Q: What is the target, and how does the starting design sit on it?

The target, an MmcQ/YjbR family DNA-binding protein from Chryseobacterium sp.: MYEFIQKCCLAGKGVEEDYKREWDAVRYLIGGKMFALVGNYKDGRAILSLKHSPEYGIEIKERYPDIIPGYYLNKTHWSSIFIDGNVPESVVKEMISQSYDLVLKSLSKTVQREIMGV

The starting nanobody: QVQLVESGGRLVQTGGSLRLSCAASGDTDSISWNGWFRQAPGKEREFVAAISVGNGNTYYADSVAGRFTISRDNAKNTVALQMNSLKPEDTAIYYCAAKRPLRYGSGWQYWGQGTQVTVSS

Computed backbone of the complex, before any changes:
């Protein structure tokens, strides 16, 4: 699962990977803004934290017990997925893509054009 | 490989205190997190406390918060669990655990043999 998540995150154009050794966490950023975080839950289980719309967040957490409100992040717009849980890879990929798109669209138009090479 | 050896488990009275110790040996530079888990008879093993090696942040299960303190001696590669205000429900086998950086896996990879803590009424 970790290699799949890394592949999906790095597939986006302009993505930077940043390892924070002190927290044992990996950030994935576009234009200096984080769209994905691989970190540790308080009991040491690995989590993938992603941004979403408030409505999507409510629905996805109702469907998948292994998705919880964002750990040490805004609970309305971020959720955390237990990487070794039962969330299908297709759902994880979809959520990564949504998070990337939301963060990309939050950047200035100038920065968006720089990232997309236009 | 990492080997973990717990010590300090014993019989104590309710309200008493006890300090557990865990010595790590082997490839200890690869450890990113240390933790304590416990298992009471007939129950699943449960999380007690954790400490991040990189930043020293500590984490506790709600059932022990404010009573237990995890600490790490980086020079000696030892981890301790100070247990205060002990209750009969704290009776369990206590396990030391260690985890490598996330890129090597998401679970706790190394476990000690356990040490018995018994809290009498």
């Amino acid at each position: 699962m970790y290699e799949f998540i890394q592949k999906c995150c790095l597939a986006g154009k302009g993505v930077e990977e940043d390892y924070k050794r002190e927290w044992d966490a990996v950030r994935y950023l576009i234009g200096g803004k984080m769209f994905a975080l691989v970190g540790n839950y308080k009991d040491g289980r690995a989590i993938l934290s992603l941004k979403h719309s408030p409505e999507y967040g409510i629905e996805i957490k109702e469907r998948y017990p292994d998705i919880i409100p964002g750990y040490y992040l805004n609970k309305t717009h971020w959720s955390s997925i237990f990487i070794d849980g039962n969330v299908p890879e297709s759902v994880v990929k979809e959520m990564i893509s949504q998070s990337y798109d939301l963060v990309l669209k939050s950047l200035s138009k100038t920065v968006q054009r720089e990232i997309m090479g236009v | 490989q990492v080997q973990l050896v717990e010590s300090g488990g014993r019989l104590v009275q309710t309200g008493g205190s006890l300090r557990l110790s865990c010595a790590a040996s082997g490839d200890t530079d690869s450890i990113s997190w240390n933790g304590w888990f416990r298992q009471a008879p007939g129950k699943e093993r449960e999380f007690v406390a954790a400490i991040s090696v990189g930043n020293g942040n500590t984490y506790y299960a709600d059932s022990v918060a404010g009573r237990f303190t995890i600490s790490r001696d980086n020079a000696k590669n030892t981890v301790a669990l100070q247990m205060n205000s002990l209750k009969p429900e704290d009776t369990a086998i206590y396990y030391c655990a260690a985890k490598r950086p996330l890129r090597y896996g998401s679970g706790w990879q190394y476990w000690g043999q356990g040490t018995q803590v018994t809290v009498s009424s």

A: All structures and outcomes here are computed, and none is measured. Numbering runs sequentially along each chain, without an antibody scheme.

In the binder's CDR1, S32 hydrogen-bonds to target D24 and W33 rests on target N40. From CDR2, N55 meets the target's helical E22 and W23, while Y59 joins framework F47 at the target's K42–D43 loop. CDR3 lies across the target's strands, with K99 at N40 and G44, L102 between D24 and A46, S106 at A46 and D84, and W108 at D43 and G44.

Q: Binder N55 packs against target E22 and W23 and makes two hydrogen bonds to the E22 backbone. What does N55D do?

A: It is predicted to impair binding, and the design has no reliable pose. Aspartate keeps the shape but lacks the amide's hydrogen-bond donor, and its charge probably repels E22.

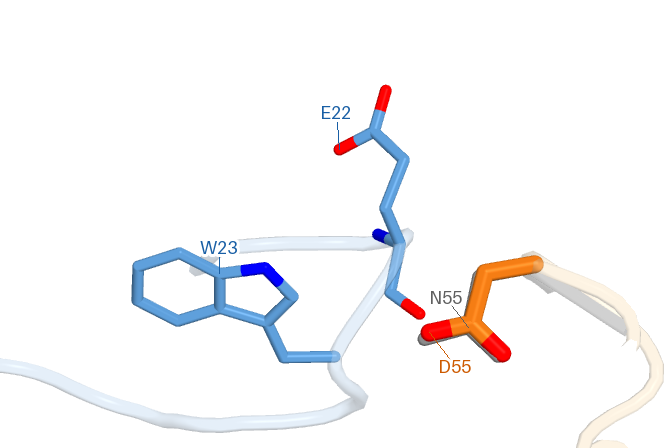
Binder N55D beside target E22 and W23, with the old side chain in gray, the new one in orange and target residues in blue. In every panel, a dashed line is a polar contact in that particular model; a bond that most other predictions lack is treated as absent in the text.

Q: In CDR3, L102 touches target D24, V38, G39, N40 and A46, and its backbone hydrogen-bonds to D24. How does L102S fare?

A: The predicted effect is negative, with the nanobody's placement left uncertain. Serine is likely too small and polar to cover the patch that leucine occupies.

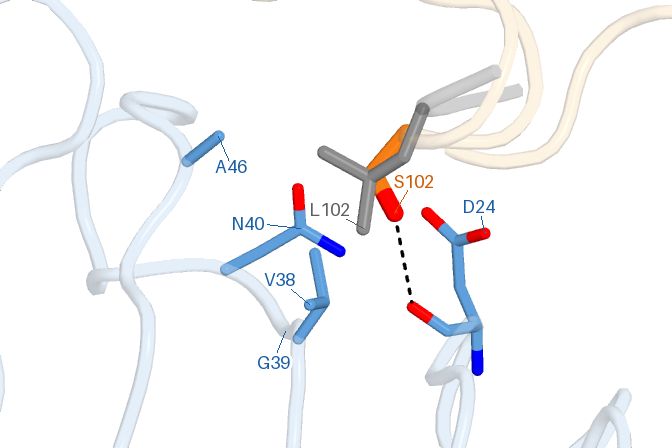
L102S among target D24, V38, G39, N40 and A46.

Q: A50, in CDR2, only grazes target K42. What about A50N?

A: This mutation is predicted to be deleterious, and no convincing pose emerges. A larger polar group may crowd the K42 loop or the binder's own residues, though so faint a contact offers little evidence.

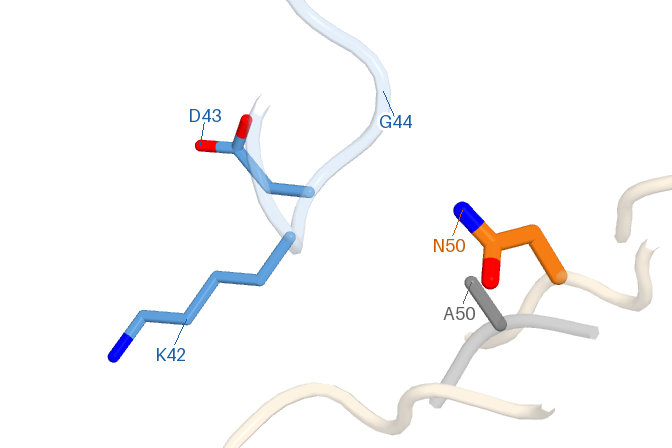
A50N near target K42, D43 and G44.

Q: G54, also in CDR2, just brushes target E22. What happens with G54K?

A: It is predicted to impair binding, and the model cannot settle on an arrangement. Lysine might seem a match for E22, but the loop may need glycine's backbone freedom or lack room for a side chain.

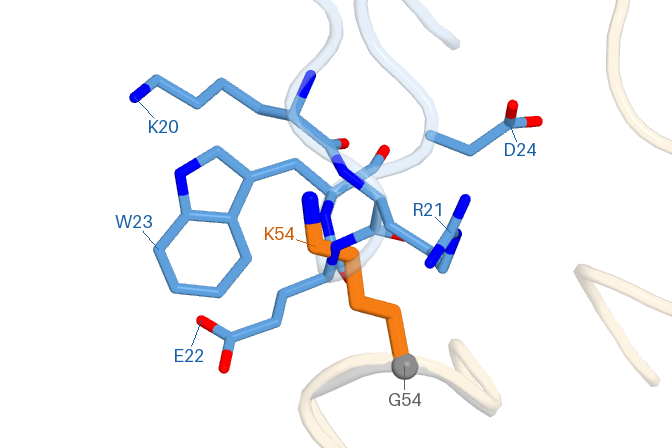
G54K laid onto the baseline's pose, beside target K20 through D24.

Q: Farther along CDR2, N57 has no persistent contact with the target. Does N57L matter?

A: It is predicted to be neutral. Leucine finds no lasting partner either, which suggests that this position lies outside the working interface. The starting design remains the baseline.

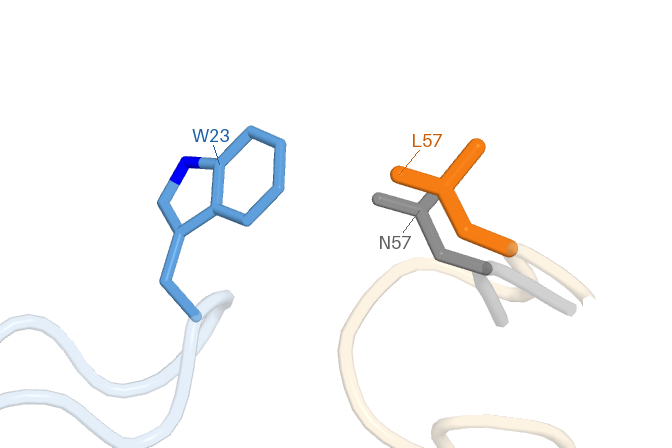
N57L shown with target W23.

Q: Back at L102, which spans target D24, V38 through N40, and A46, what comes of L102K?

A: The predicted effect is strongly negative, and no dependable pose remains. Despite the nearby acid D24, lysine probably pays heavily for burying its charge against V38 and A46.

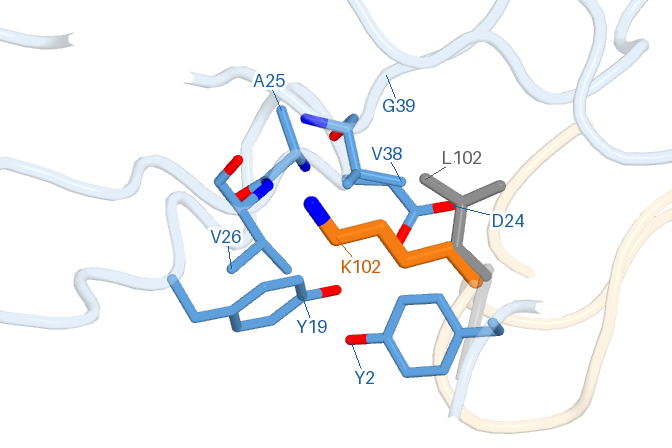
L102K laid onto the baseline's pose, near target Y2, Y19, D24, V26 and V38.

Q: And L102A, replacing the same leucine on the same patch?

A: That is predicted to be deleterious, again without a well-defined complex. Alanine is nonpolar but short, so taken with serine and lysine it suggests that the site needs hydrophobic bulk.

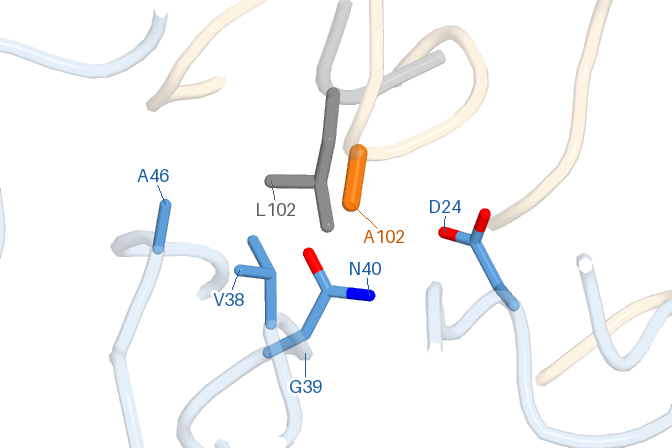
L102A facing target D24, V38, G39, N40 and A46.

Q: In CDR1, W33 lies against target N40. How does W33R turn out?

A: It is predicted to improve binding greatly, and it becomes the baseline. Arginine keeps the packing on N40 and adds a hydrogen bond to the backbone of target Y41. Elsewhere, binder S106 gains a hydrogen bond to the target's A46 backbone, while binder N55 stops packing on E22. A long side chain with a flexible, hydrogen-donating tip probably suits this polar strand better than a rigid ring does.

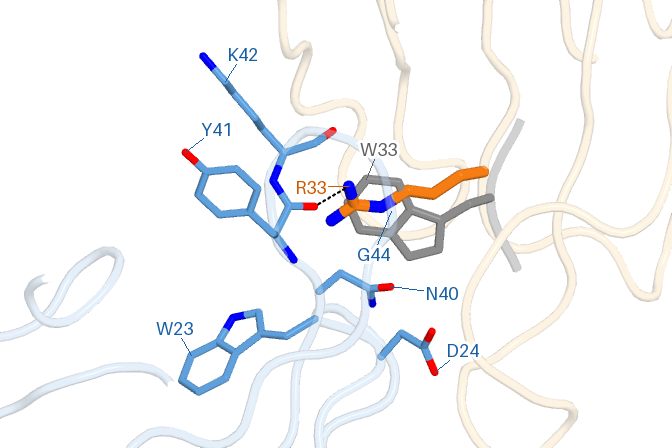
W33R with target D24, N40, Y41 and K42.

Q: R33 now packs on target N40 and bonds to the Y41 backbone. What is the effect of R33P?

A: It is predicted to impair binding severely, leaving no trustworthy pose. Proline lacks the reach of either arginine or tryptophan, cannot donate a hydrogen bond, and may distort the binder's backbone. R33 stays.

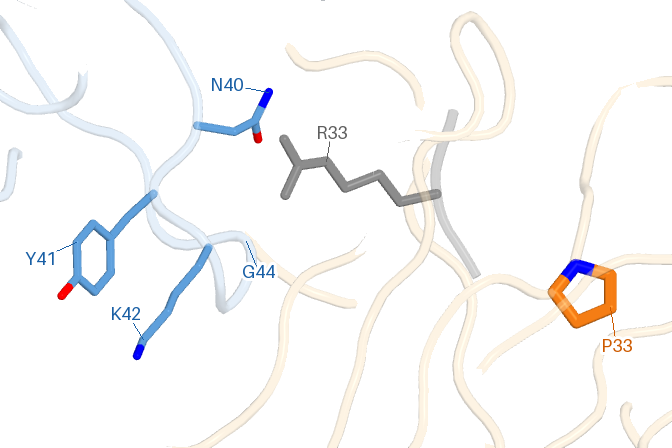
R33P laid onto the baseline's pose, near target N40, Y41, K42 and G44.

Q: S52, in CDR2, makes no consistent target contact. What does S52N bring?

A: The mutation is predicted to be neutral and is not kept. Asparagine hydrogen-bonds to the backbone of target E22, and binder N55 packs on E22 again. The new bond may only repay the cost of displacing water.

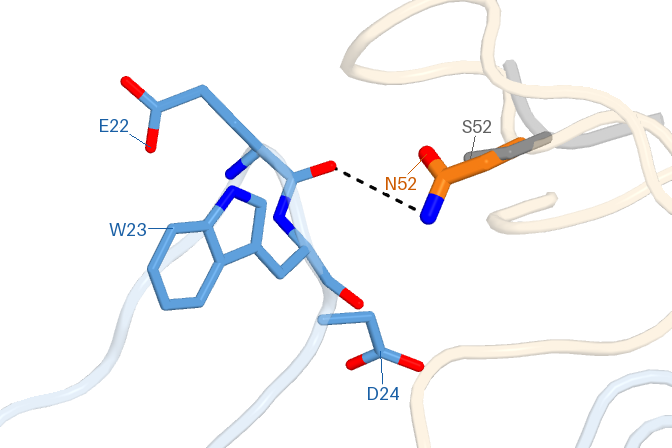
S52N beside target E22, W23 and D24.

Q: In CDR3, R103 lightly touches target Y19. How about R103K?

A: Predicted binding is essentially unchanged, so arginine stays. Lysine holds no regular contact with the target, while binder N55 resumes packing on E22. The light touch on Y19 seems to contribute little.

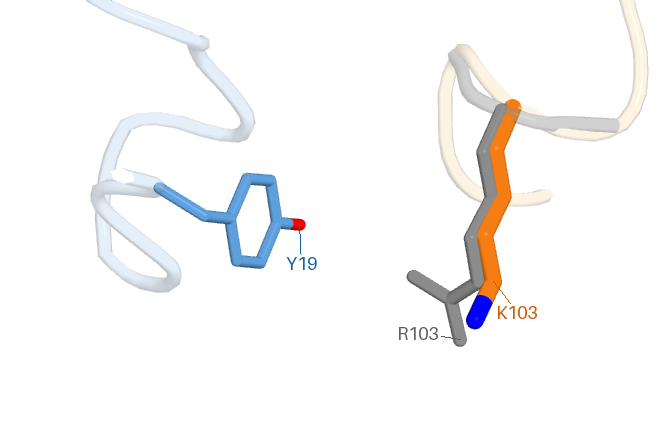
R103K near target Y19.

Q: In the current baseline, L102 packs on target Y2, D24, V38, G39, N40 and A46, with its backbone bonded to D24. What does L102I do?

A: It is predicted to be beneficial, and the baseline becomes W33R/L102I. Isoleucine keeps the backbone bond and the packing on D24, G39 and A46, adds A25, and gives up Y2, V38 and N40. Around it, binder S32 regains its hydrogen bond to D24, N55 packs on E22, and Y59 reaches target Y72.

Isoleucine retains the hydrophobic bulk that serine and alanine lack, without lysine's charge. Its branch near the backbone may fit the strands better or steady CDR3, helping the other loops to seat.

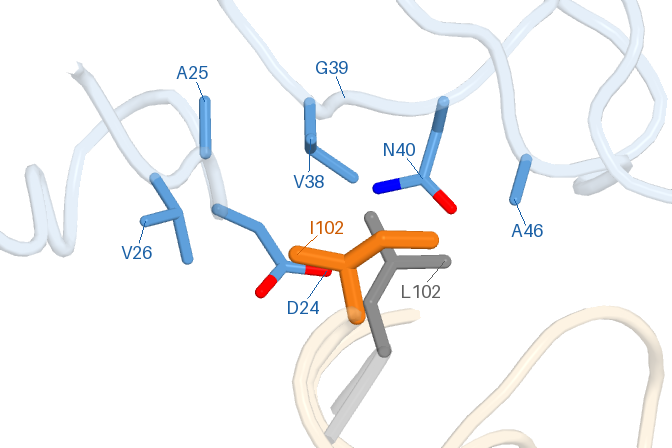
L102I among target D24, A25, V38, G39, N40 and A46.

Q: K99, in CDR3, hydrogen-bonds to target N40 and rests on G44. What follows from K99T?

A: The predicted effect is negative. Threonine maintains no contact with the target, presumably because it is too short to reach either residue.

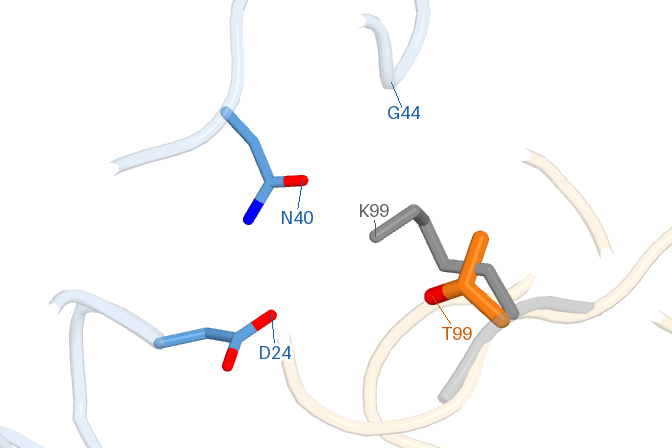
K99T with target D24, N40 and G44.

Q: What if that lysine, touching N40 and G44, is changed by K99L?

A: This is predicted to be neutral, and lysine is retained. Leucine packs on G44 without the bond to N40. Binder R33 gains a hydrogen bond to the target's K42 backbone, and I102 trades G39 for V38. Binder Y59 leaves Y72, and R103 comes near the like-charged target R21. These shifts may cancel, and neither the charge nor the N40 bond appears essential at position 99.

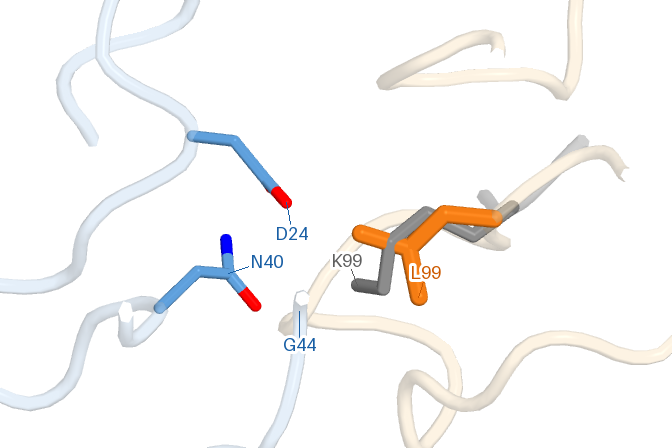
K99L with target D24, N40 and G44.

Q: K99R puts a different positive side chain where lysine meets N40 and G44. What is the result?

A: It is predicted to impair binding. Arginine still hydrogen-bonds to N40 and also bonds to the G44 backbone, so the contacts do not readily explain the loss. It no longer packs on G44, however. Lysine and leucine both do and threonine does not, so that packing may count for more than hydrogen bonds.

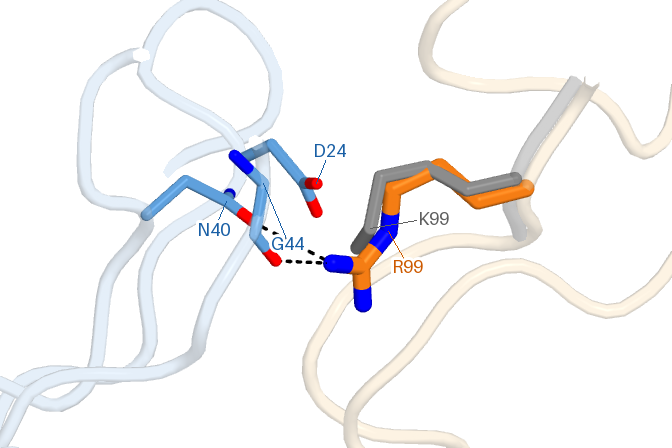
K99R with target D24, N40 and G44.

Q: In this baseline, binder S52 skims target E22. How does S52Q compare?

A: The predicted effect is negligible, and serine stays. Glutamine brushes target R21 through D24 and N40, while binder R33 gains a hydrogen bond to the K42 backbone. As with asparagine, there seems to be room for an amide but little reward.

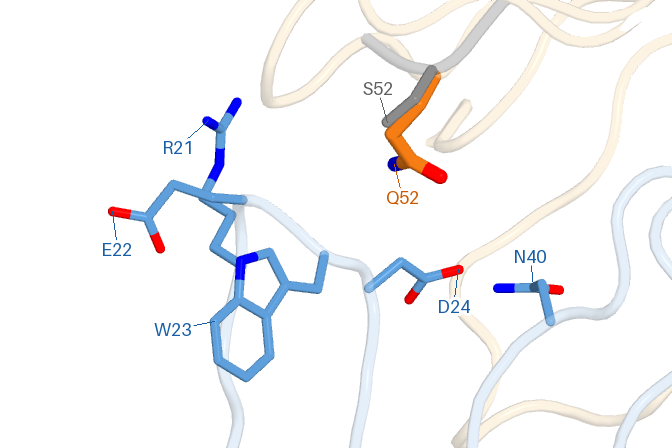
S52Q near target R21, E22, W23, D24 and N40.

Q: Which design is best overall?

A: W33R/L102I, which is predicted to bind far better than the start, with moderate confidence in its modelled interface. In that model, the binder's framework also holds target K42 through a backbone hydrogen bond from Y60 and a salt bridge from D62.

The final sequence: QVQLVESGGRLVQTGGSLRLSCAASGDTDSISRNGWFRQAPGKEREFVAAISVGNGNTYYADSVAGRFTISRDNAKNTVALQMNSLKPEDTAIYYCAAKRPIRYGSGWQYWGQGTQVTVSS

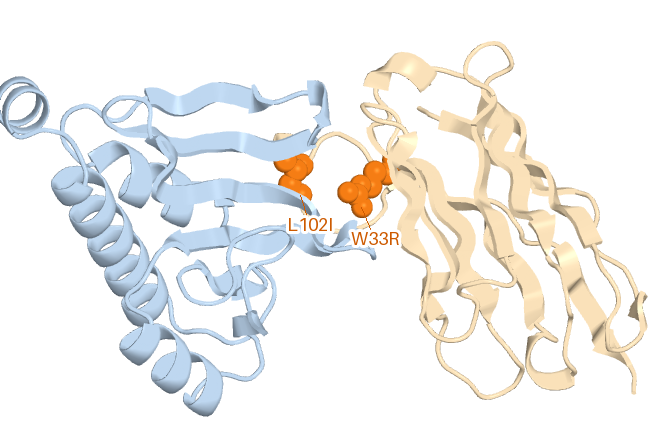
The whole final complex, with the target in pale blue, the binder in pale orange and the mutated side chains R33 and I102 as orange spheres.

Q: What does this target want from a binder?

A: The predictions favor a bulky, branched hydrophobic residue at binder position 102, with isoleucine ahead of leucine, packed between target D24 and A46 with its backbone bonded to D24. At 33 they favor arginine, which lies on target N40 and reaches the Y41 backbone. Position 99 seems to need a side chain that packs on target G44, either lysine or leucine.

Beside target E22, the predictions favor keeping binder G54 and the uncharged N55. Binder F47, Y59 and W108 cover the target's K42–G44 stretch, and S32 and S106 add hydrogen bonds, though no mutation tests their importance. Positions 52, 57 and 103 tolerate the changes tried without predicted gain.

The predictions argue against small or charged residues at 102, proline at 33, threonine or arginine at 99, aspartate at 55, lysine at 54 and asparagine at 50.